Reading an antibody interface on yeast 5-formyltetrahydrofolate cyclo-ligase

The surface we are looking at combines a helix rich in arginine and lysine with several loops and a second helix that offer aromatic rings, a proline and exposed backbone. It belongs to yeast 5-formyltetrahydrofolate cyclo-ligase (UniProt P40099), and our binder is an antibody Fv.

Here is the target: MATKQLLRRQIKRVINALDYDIIAAESHTISQAVRSLIASANSRRVACYMSMDKGEVTTGEIIKNLFQDGQEVFLPRCTHTSESKHFKLREDHHPHLIFHRMSSLKMVRDLKPQGPYQLKEPEPHIEESDILDVVLVPGVAFDIKTGARMGHGAGYYDDFFQRYKILHEGQKPLLVGLCLMEQVASPIPLEKHDYSMDCIVCGDGSIHWFQ

Here is the starting design: VH: EVQLVESGGGLVKPGGSLRLSCAASGFTFSDAWMSWVRQAPGKGLEWVGRIKSDHDSGTTDYAAPVKGRFTISRDDSKNTLYLQMNSLKTEDTAVYYCTREGSTEMLKDSAYYYFDYWGQGTLVTVSS VL: DIVMTQSPDSLAVSLGERATINCKSSQSVLYSSNNKNYLAWYQQKPGQPPKLLMYWASTRESGVPDRFSGSGSGAEFTLTISSLQAEDVAIYYCQQYYSTPTFGGGTKVEIK

Predicted structure:
């Protein structure tokens, strides 16, 4: 039974109906909580995503704050195993996620929508990440009781985390899920390759930590 | 089996309006992204616009020549796709096909796809 | 918009012989991130709507005979009918969906 697909559709319907002012208010609250979390962890190398205008926590303020606070900022590029220089985990999984260093807020703001999905992504020649302290992780839904995350279904983030862990002798960055209150769901079914968050920051500013 | 049946075509004067309907059956209409494609007599194919499912934002996109004049809508309770055509011009004369977009993978809402099922079409003639 | 150019405009082929239809896009329709070519082929017989033949450049739609094959990548694509049958008389269109969908001008295939 495709329980994950049904849950994705249900959550997306709720999120797509949200007033933008609600998303903006929750995103602002999350940005303040994330700023405090990064400061308290003395984290330097932070991966973040480029948010869409709708359907998720917006990251514009987060990215601005990261540069203002002197962090190294990394943004994702979605790619394919046939185009990637990186180790392939499985013959039947082709989504590859690569993070690239952004040298300035201007560089981020100058990114143009590209490709058939009109994504604002770094160009492939830009310096790739190595060690990351924190990864700010998007999702469709999060389980604040367990740390479970449900993504969009392509497995980009879970593949990146496993490859990172292999390349860094079992180490991984702090995985921080960014969650609108309306994206909280329970239970979220986990599959063999799914990674859970170390913490989830919610739209009310609460931070939920997991073992 | 998938079926798409267009109706509402006819003769209309320039500047006029016409509403096309497409009755869908044989698939879960509410999950589908739908398009209109037109073909002028003796000419090739031209995409007109599309509407996504409500699950995937429900937004519409239009080709430049029809933007602002044509409106695509859907009624999932009736399994029906609509094309409202306003301010019609003689160059809008064509057979209008209702189409279903092919498999939609869960990547992003901005994707375009191919058209896996087509109706028989309905002729719209814009002439004085 | 991406301009799609087909050649030839028309083609006459003897029954059982090979028919080759070319399609060129004004820019690449290959998305490196998923390694897919955003290109489809359609067949339109007289008095009928178009019918999907191929998508992702080389994937044959269910129910399409295996004498139809697609090849090419990036900006240049080919539809091949390995052994032309009488029922293959039609106009063939390529279409990109890398961006706002656009179609080629069509190639009419006739029996010689």
């Amino acid at each position: 039974m495709a329980t994950k697909q049904l849950l994705r559709r249900q959550i997306k319907r709720v999120i797509n109906a949200l007033d933008y002012d609600i998303i903006a208010a929750e995103s602002h609250t999350i940005s303040q909580a994330v700023r405090s979390l990064i400061a308290s962890a003395n984290s330097r190398r932070v991966a973040c995503y480029m948010s869409m205008d709708k359907g998720e926590v917006t990251t514009g303020e987060i990215i601005k704050n990261l540069f203002q606070d002197g962090q190294e900022v990394f943004l994702p590029r979605c790619t394919h195993t046939s185009e990637s220089k990186h180790f392939k985990l499985r013959e039947d999984h082709h989504p590859h996620l690569i993070f690239h260093r952004m040298s300035s807020l201007k560089m981020v703001r100058d990114l143009k929508p590209q490709g058939p999905y009109q994504l604002k992504e770094p160009e492939p020649h830009i310096e790739e990440s190595d060690i990351l302290d924190v990864v700010l992780v998007p999702g469709v839904a999060f389980d604040i009781k367990t740390g479970a995350r449900m993504g969009h279904g392509a497995g980009y983030y879970d593949d990146f985390f496993q490859r990172y862990k292999i390349l860094h002798e079992g180490q991984k960055p702090l995985l921080v899920g960014l969650c609108l209150m309306e994206q909280v769901a329970s239970p979220i079914p986990l599959e063999k390759h799914d990674y859970s968050m170390d913490c989830i920051v919610c739209g009310d500013g609460s931070i939920h930590w997991f073992q | 089996e998938v079926q798409l049946v267009e109706s509402g075509g006819g003769l209309v004067k320039p500047g006029g309006s016409l509403r096309l309907s497409c009755a869908a059956s044989g698939f879960t209409f509410s999950d589908a992204w739908m398009s209109w494609v037109r073909q002028a007599p003796g000419k090739g194919l031209e995409w007109v616009g599309r509407i996504k499912s409500d699950h995937d934002s429900g937004t519409t996109d239009y080709a430049a020549p029809v933007k602002g004049r044509f409106t695509i809508s859907r009624d999932d309770s009736k399994n029906t796709l609509y094309l409202q055509m306003n301010s019609l011009k003689t160059e809008d004369t064509a057979v209008y096909y209702c189409t279903r977009e092919g498999s939609t993978e869960m990547l992003k809402d901005s994707a375009y796809y191919y058209f896996d099922y087509w109706g028989q079409g309905t002729l719209v003639t814009v002439s004085s | 918009d991406i301009v799609m150019t087909q050649s030839p405009d028309s083609l006459a082929v003897s029954l059982g012989e090979r028919a080759t239809i070319n399609c060129k896009s004004s820019q690449s329709v290959l998305y490196s991130s998923n390694n897919k070519n955003y290109l489809a082929w359609y067949q339109q017989k007289p008095g009928q709507p178009p019918k999907l033949l191929m998508y992702w450049a080389s994937t044959r739609e269910s129910g399409v005979p295996d004498r139809f094959s697609g090849s090419g990548s990036g900006a240049e694509f080919t539809l091949t009918i390995s052994s032309l049958q009488a029922e293959d008389v039609a106009i063939y269109y390529c279409q990109q969906y890398y961006s706002t969908p656009t179609f080629g001008g069509g190639t009419k295939v006739e029996i010689k």

The structures and binding effects we discuss are all model predictions, so experiments might tell a different story. Binder residues carry the label VH or VL, target residues carry no chain label, and numbering runs sequentially along each chain rather than by an antibody scheme. Each mutant is made from, and compared with, the best design so far, which we call the template. At first that is the starting design, which cannot be placed on the target with confidence.

1. We begin with VH L107I in CDR-H3 and VL Y98L in CDR-L3. One would expect this mutant to bind more weakly than the template. The first mutation moves a branch point within an aliphatic side chain, and the second removes an aromatic ring. Neither design has a reliable pose, so contacts cannot explain the difference. We keep the starting design.

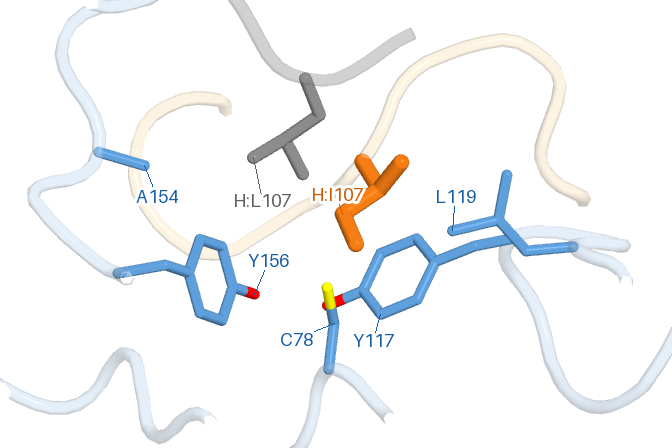
VH L107I is shown with target C78, Y117, L119, A154 and Y156, with the old side chain gray, the new one orange and the target residues blue. Throughout, dashed lines are the polar contacts of just the one model drawn; the text goes by what most predictions agree on, which may be fewer bonds.

2. Carrying VH D31Q in CDR-H1 and VH S110W in CDR-H3, the binder is predicted to be impaired relative to the template. It gives up a negative charge and replaces a small hydroxyl side chain with a bulky indole. Either could be costly, but with no trustworthy placement we cannot say which, and we keep neither.

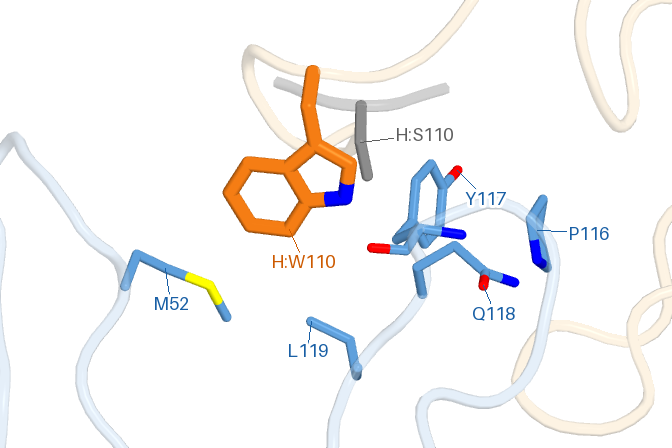
VH S110W is shown with target M52, P116, Y117, Q118 and L119.

3. When we assess VH L107M together with VL N35S in CDR-L1, the modelled binding is less strong than the template's. Methionine offers a flexible, unbranched chain, while serine shortens a polar side chain. The binding geometry remains uncertain, leaving us no contacts to interpret, and the template stays.

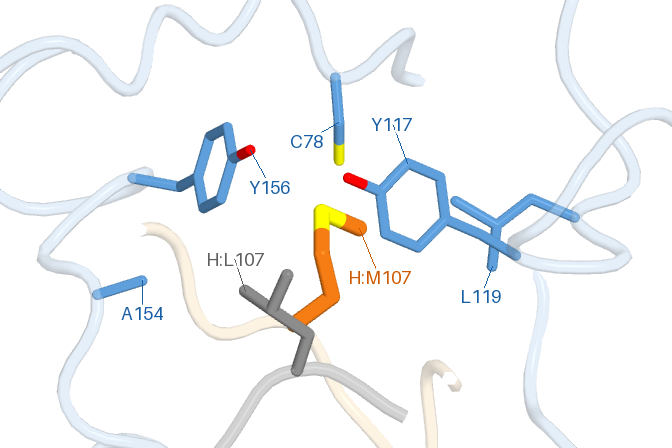
VH L107M is shown with target C78, Y117, L119, A154 and Y156.

4. If the binder takes on VH L107F and VH K108W, its engagement with the target is predicted to be enhanced. Where the template has no dependable pose, we now see VH F107 resting against H152 and Y156, and VH W108 against Y117 and L119. Broad rings plausibly suit these largely aromatic patches, and replacing lysine may avoid burying a charge. The mutations arrive together, so they share the credit, and both enter the template.

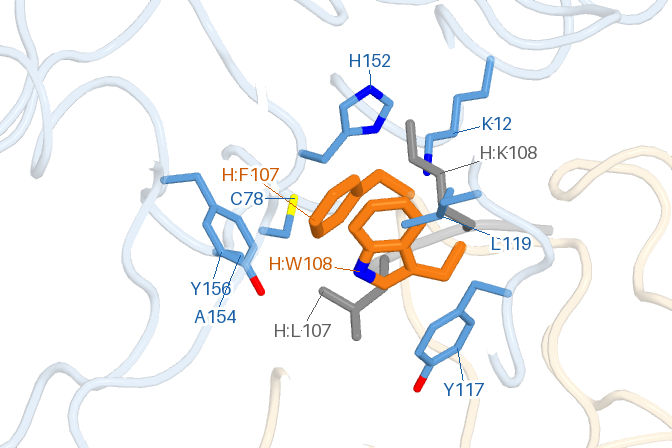
VH L107F and VH K108W are shown with target residues including Y117, L119, H152 and Y156.

5. For VH H55N in CDR-H2 with VL Y31I in CDR-L1, the computed comparison with the template reads far worse. In the template, VH H55 hydrogen-bonds to R9 and lies against R9 and R13, while VL Y31 covers G115, P116 and Y117. The mutant can no longer be placed reliably. Removing flat rings from two separate patches probably takes away too much support, though we cannot divide the cost between them. Both mutations are dropped.

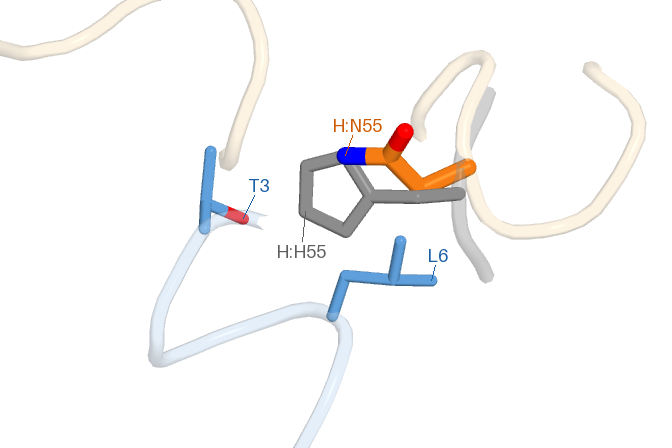
VH H55N is shown with target T3 and L6, with the old binder laid onto the new pose.

6. Judged against the template, VH S110L alone confers greatly diminished binding in the prediction. VH S110 hydrogen-bonds to the backbone of Y117, and with leucine there, no convincing pose remains. This time we can assign the effect to one position. Leucine has no hydroxyl and needs more room, so a lost bond, crowding or both may be responsible. That also fits mutant 2, which has tryptophan here. We keep the serine.

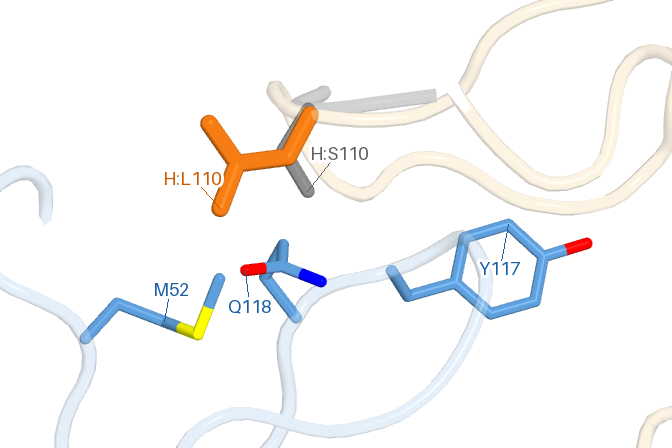
VH S110L is shown with target M52, Y117 and Q118.

7. Next come VH S57Y in CDR-H2 and VL Y31L, and one would expect much weaker binding than the template's. Beforehand, VH S57 only grazes N16, whereas VL Y31 lies along G115, P116 and Y117. Afterwards, the whole placement is in doubt. As in mutant 5, an aliphatic side chain may be a poor substitute for the VL tyrosine, although added bulk at VH 57 could also matter. The template is unchanged.

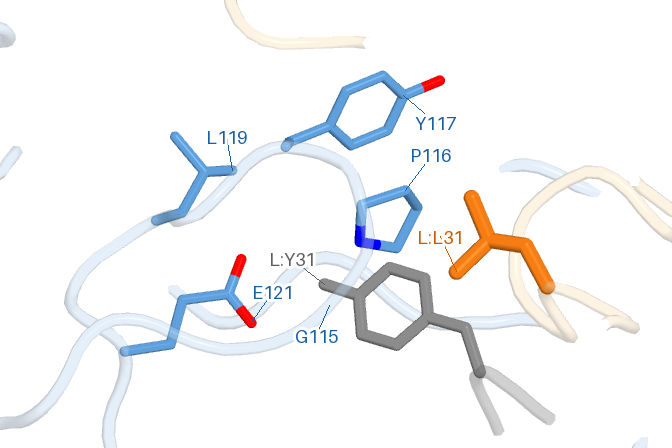
VL Y31L is shown with target G115, P116, Y117, L119 and E121.

8. Carrying VH H55Y and VH S57G, the binder improves on the template in predicted binding. The histidine's hydrogen bond to R9 goes, but VH Y55 lies against R9, K12 and R13 and makes a backbone hydrogen bond to N16. VH G57 brushes N16, as the serine does, and also K54. Elsewhere, VH D56 gains a salt bridge with K12, and VH F107 gains contact with G153. The larger ring may cover the long basic side chains better, while glycine may help the loop settle. We carry both forward.

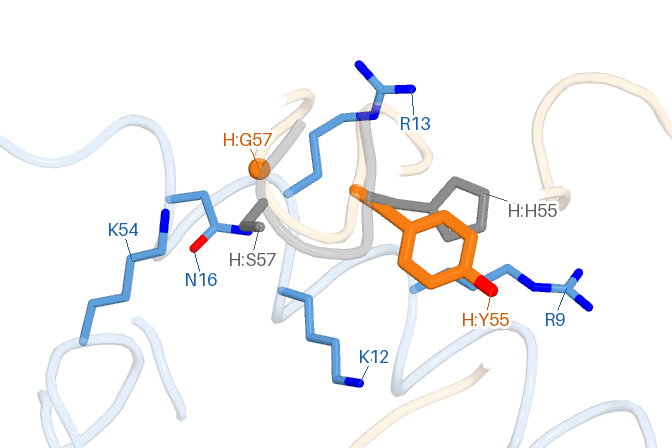
VH H55Y and VH S57G are shown with target R9, K12, R13, N16 and K54.

9. If the binder takes on VH D109L and VH A111S in CDR-H3, its engagement is expected to stay about the same. Neither original residue touches the target consistently. Now VH L109 meets M52 and Y117, and both VH S111 and VH F107 meet Y117. VH Y55 adds a hydrogen bond to R9, and VH D56 a backbone hydrogen bond to K54. However, VH Y55 leaves K12, and VH F107 leaves H152 and G153. The gains and losses may cancel, a reminder that new contacts need not improve a design. We retain the template.

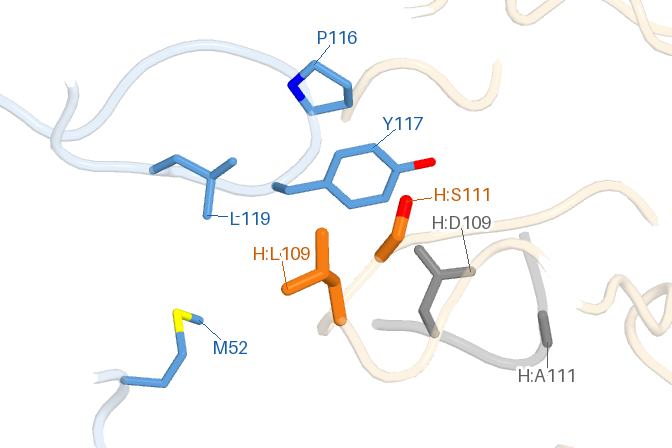
VH D109L and VH A111S are shown with target M52, P116, Y117 and L119.

10. When we assess VH Y55H with VH E105G in CDR-H3, the modelled binding is far less strong than the template's. We remove the tyrosine that lies across R9, K12 and R13, along with a glutamate that has no lasting target contact, and the pose becomes uncertain. Histidine at VH 55 supports a pose in mutant 4, so its return may not be the whole explanation. Glycine at VH 105 might also loosen its loop. Neither mutation is kept.

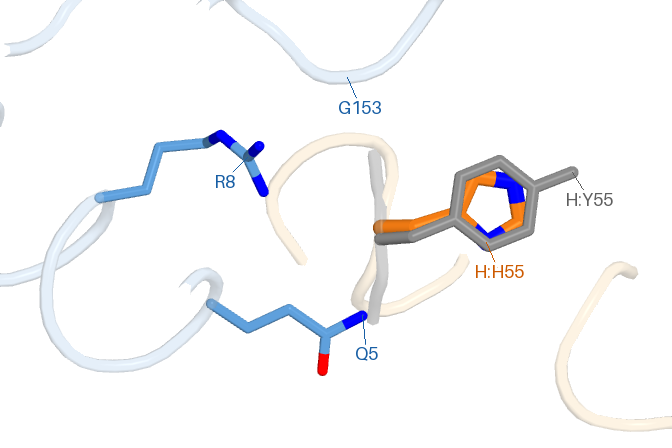
VH Y55H is shown with target Q5, R8 and G153, with the old binder laid onto the new pose.

11. Judged against the template, VH F107W with VL Y31F confers diminished predicted binding. VH F107 contacts H152 and G153, whereas the tryptophan contacts H152, A154 and Y156. VL F31 keeps the tyrosine's partners, G115, P116 and Y117. Meanwhile, VH Y55 gains a hydrogen bond to R13 and loses contact with K12. These contacts do not readily explain the decline. The indole may fit less comfortably, or the missing hydroxyl may matter. We stay with the template.

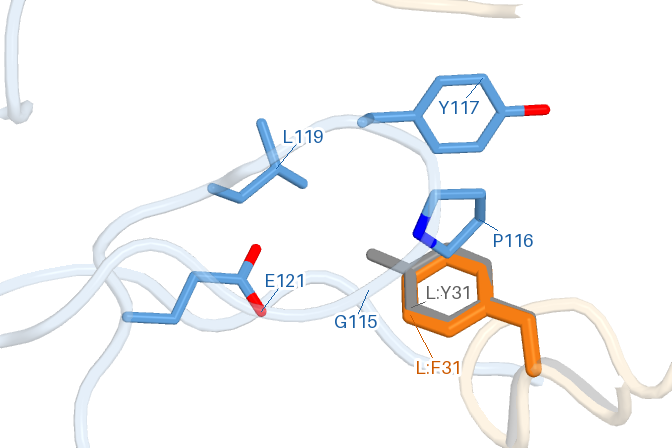
VL Y31F is shown with target G115, P116, Y117, L119 and E121.

12. For VH Y55H with VH E105M, the computed verdict against the template is much worse. The tyrosine ring on the basic helix is replaced, as is a glutamate with no regular partner on the target, and no reliable pose emerges. Since methionine fares like the glycine of mutant 10, loop flexibility alone seems an unlikely cause. Both mutants lose the tyrosine and a negative charge, and we cannot separate those effects. The template stands.

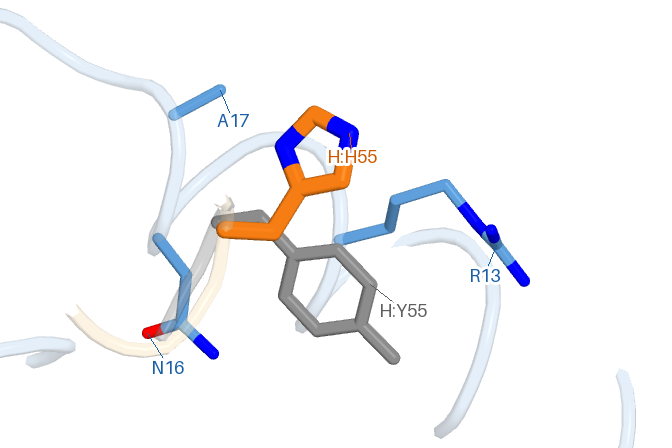
VH Y55H is shown with target R13, N16 and A17, with the old binder laid onto the new pose.

13. With VH M106E and VH A111G, both in CDR-H3, one would expect tighter binding than the template's. Neither old residue holds a steady contact. VH E106 now just reaches Y117, and VH G111 skims P116 and Y117, while VH Y55 loses K12 and VH F107 loses G153. Such light touches hardly account for the gain. Perhaps glutamate suits an exposed position better than methionine, or glycine eases the loop's conformation. Both join the template.

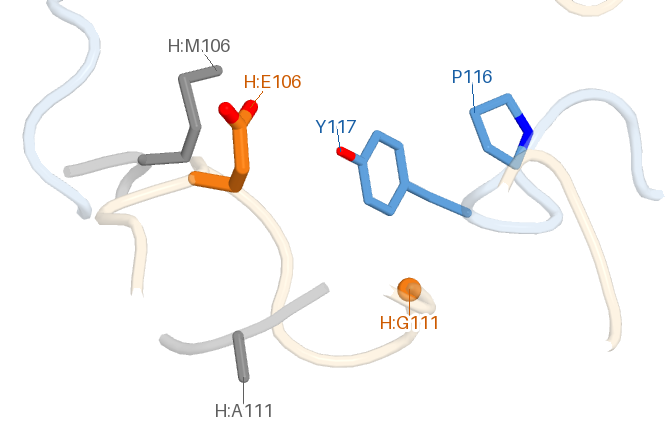
VH M106E and VH A111G are shown with target P116 and Y117, with the old binder laid onto the new pose.

14. Carrying VH D56H in CDR-H2 and VH E106I, the binder is predicted to be severely impaired relative to the template. VH D56 makes only glancing contact with K12 and N16, as VH E106 does with Y117, yet the mutant has no well-defined placement. Direct contacts explain little here. Two negative charges disappear, one beside the basic helix, so weaker electrostatic attraction is a reasonable guess. We keep both acidic residues.

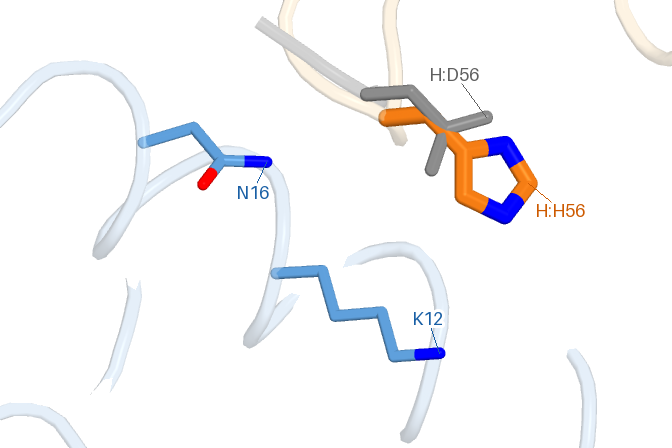
VH D56H is shown with target K12 and N16.

The best design overall is mutant 13, which carries VH H55Y, S57G, M106E, L107F, K108W and A111G, with VL unchanged. Its predicted binding is far better than that of the starting design, and its interface is modelled with moderate confidence.

Here is its sequence: VH: EVQLVESGGGLVKPGGSLRLSCAASGFTFSDAWMSWVRQAPGKGLEWVGRIKSDYDGGTTDYAAPVKGRFTISRDDSKNTLYLQMNSLKTEDTAVYYCTREGSTEEFWDSGYYYFDYWGQGTLVTVSS VL: DIVMTQSPDSLAVSLGERATINCKSSQSVLYSSNNKNYLAWYQQKPGQPPKLLMYWASTRESGVPDRFSGSGSGAEFTLTISSLQAEDVAIYYCQQYYSTPTFGGGTKVEIK

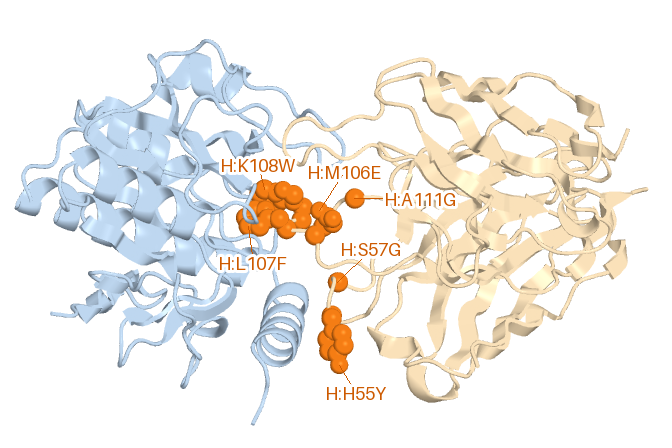
The whole final complex is shown with the target pale blue, the binder pale orange and the side chains that differ from the start as orange spheres.

So what does this target want from a binder? Along the basic helix, the predictions favor an aromatic ring among acids. VH Y55 lies on R9 and R13, while VH D31 forms a salt bridge with R9 and VH D54 forms one with R13. In CDR-H3 they favor a pair of rings, VH F107 against H152, A154 and Y156, and VH W108 against Y117 and L119. Close by, they favor a small hydrogen-bonding side chain, VH S110, for the backbone of Y117.

On the VL side, the preferred design gathers tyrosines 31, 38 and 98 around the target loop from G115 to Y117. Small polar residues extend the interface, with VL S32 against E83, VL S33 bonding to the backbone of C78 and H80, and VL N35 against H80. At the margins, the predictions favor glycine at VH 57 and 111 and acids at VH 56, 105 and 106, though that evidence comes entirely from paired mutations.

The clearest thing to avoid is a bulky hydrophobic residue at VH 110. With less certainty about individual positions, the predictions also discourage replacing the tyrosines at VL 31 and VH 55, enlarging VH F107 to tryptophan, or discarding an acidic residue merely because it makes little contact with the target.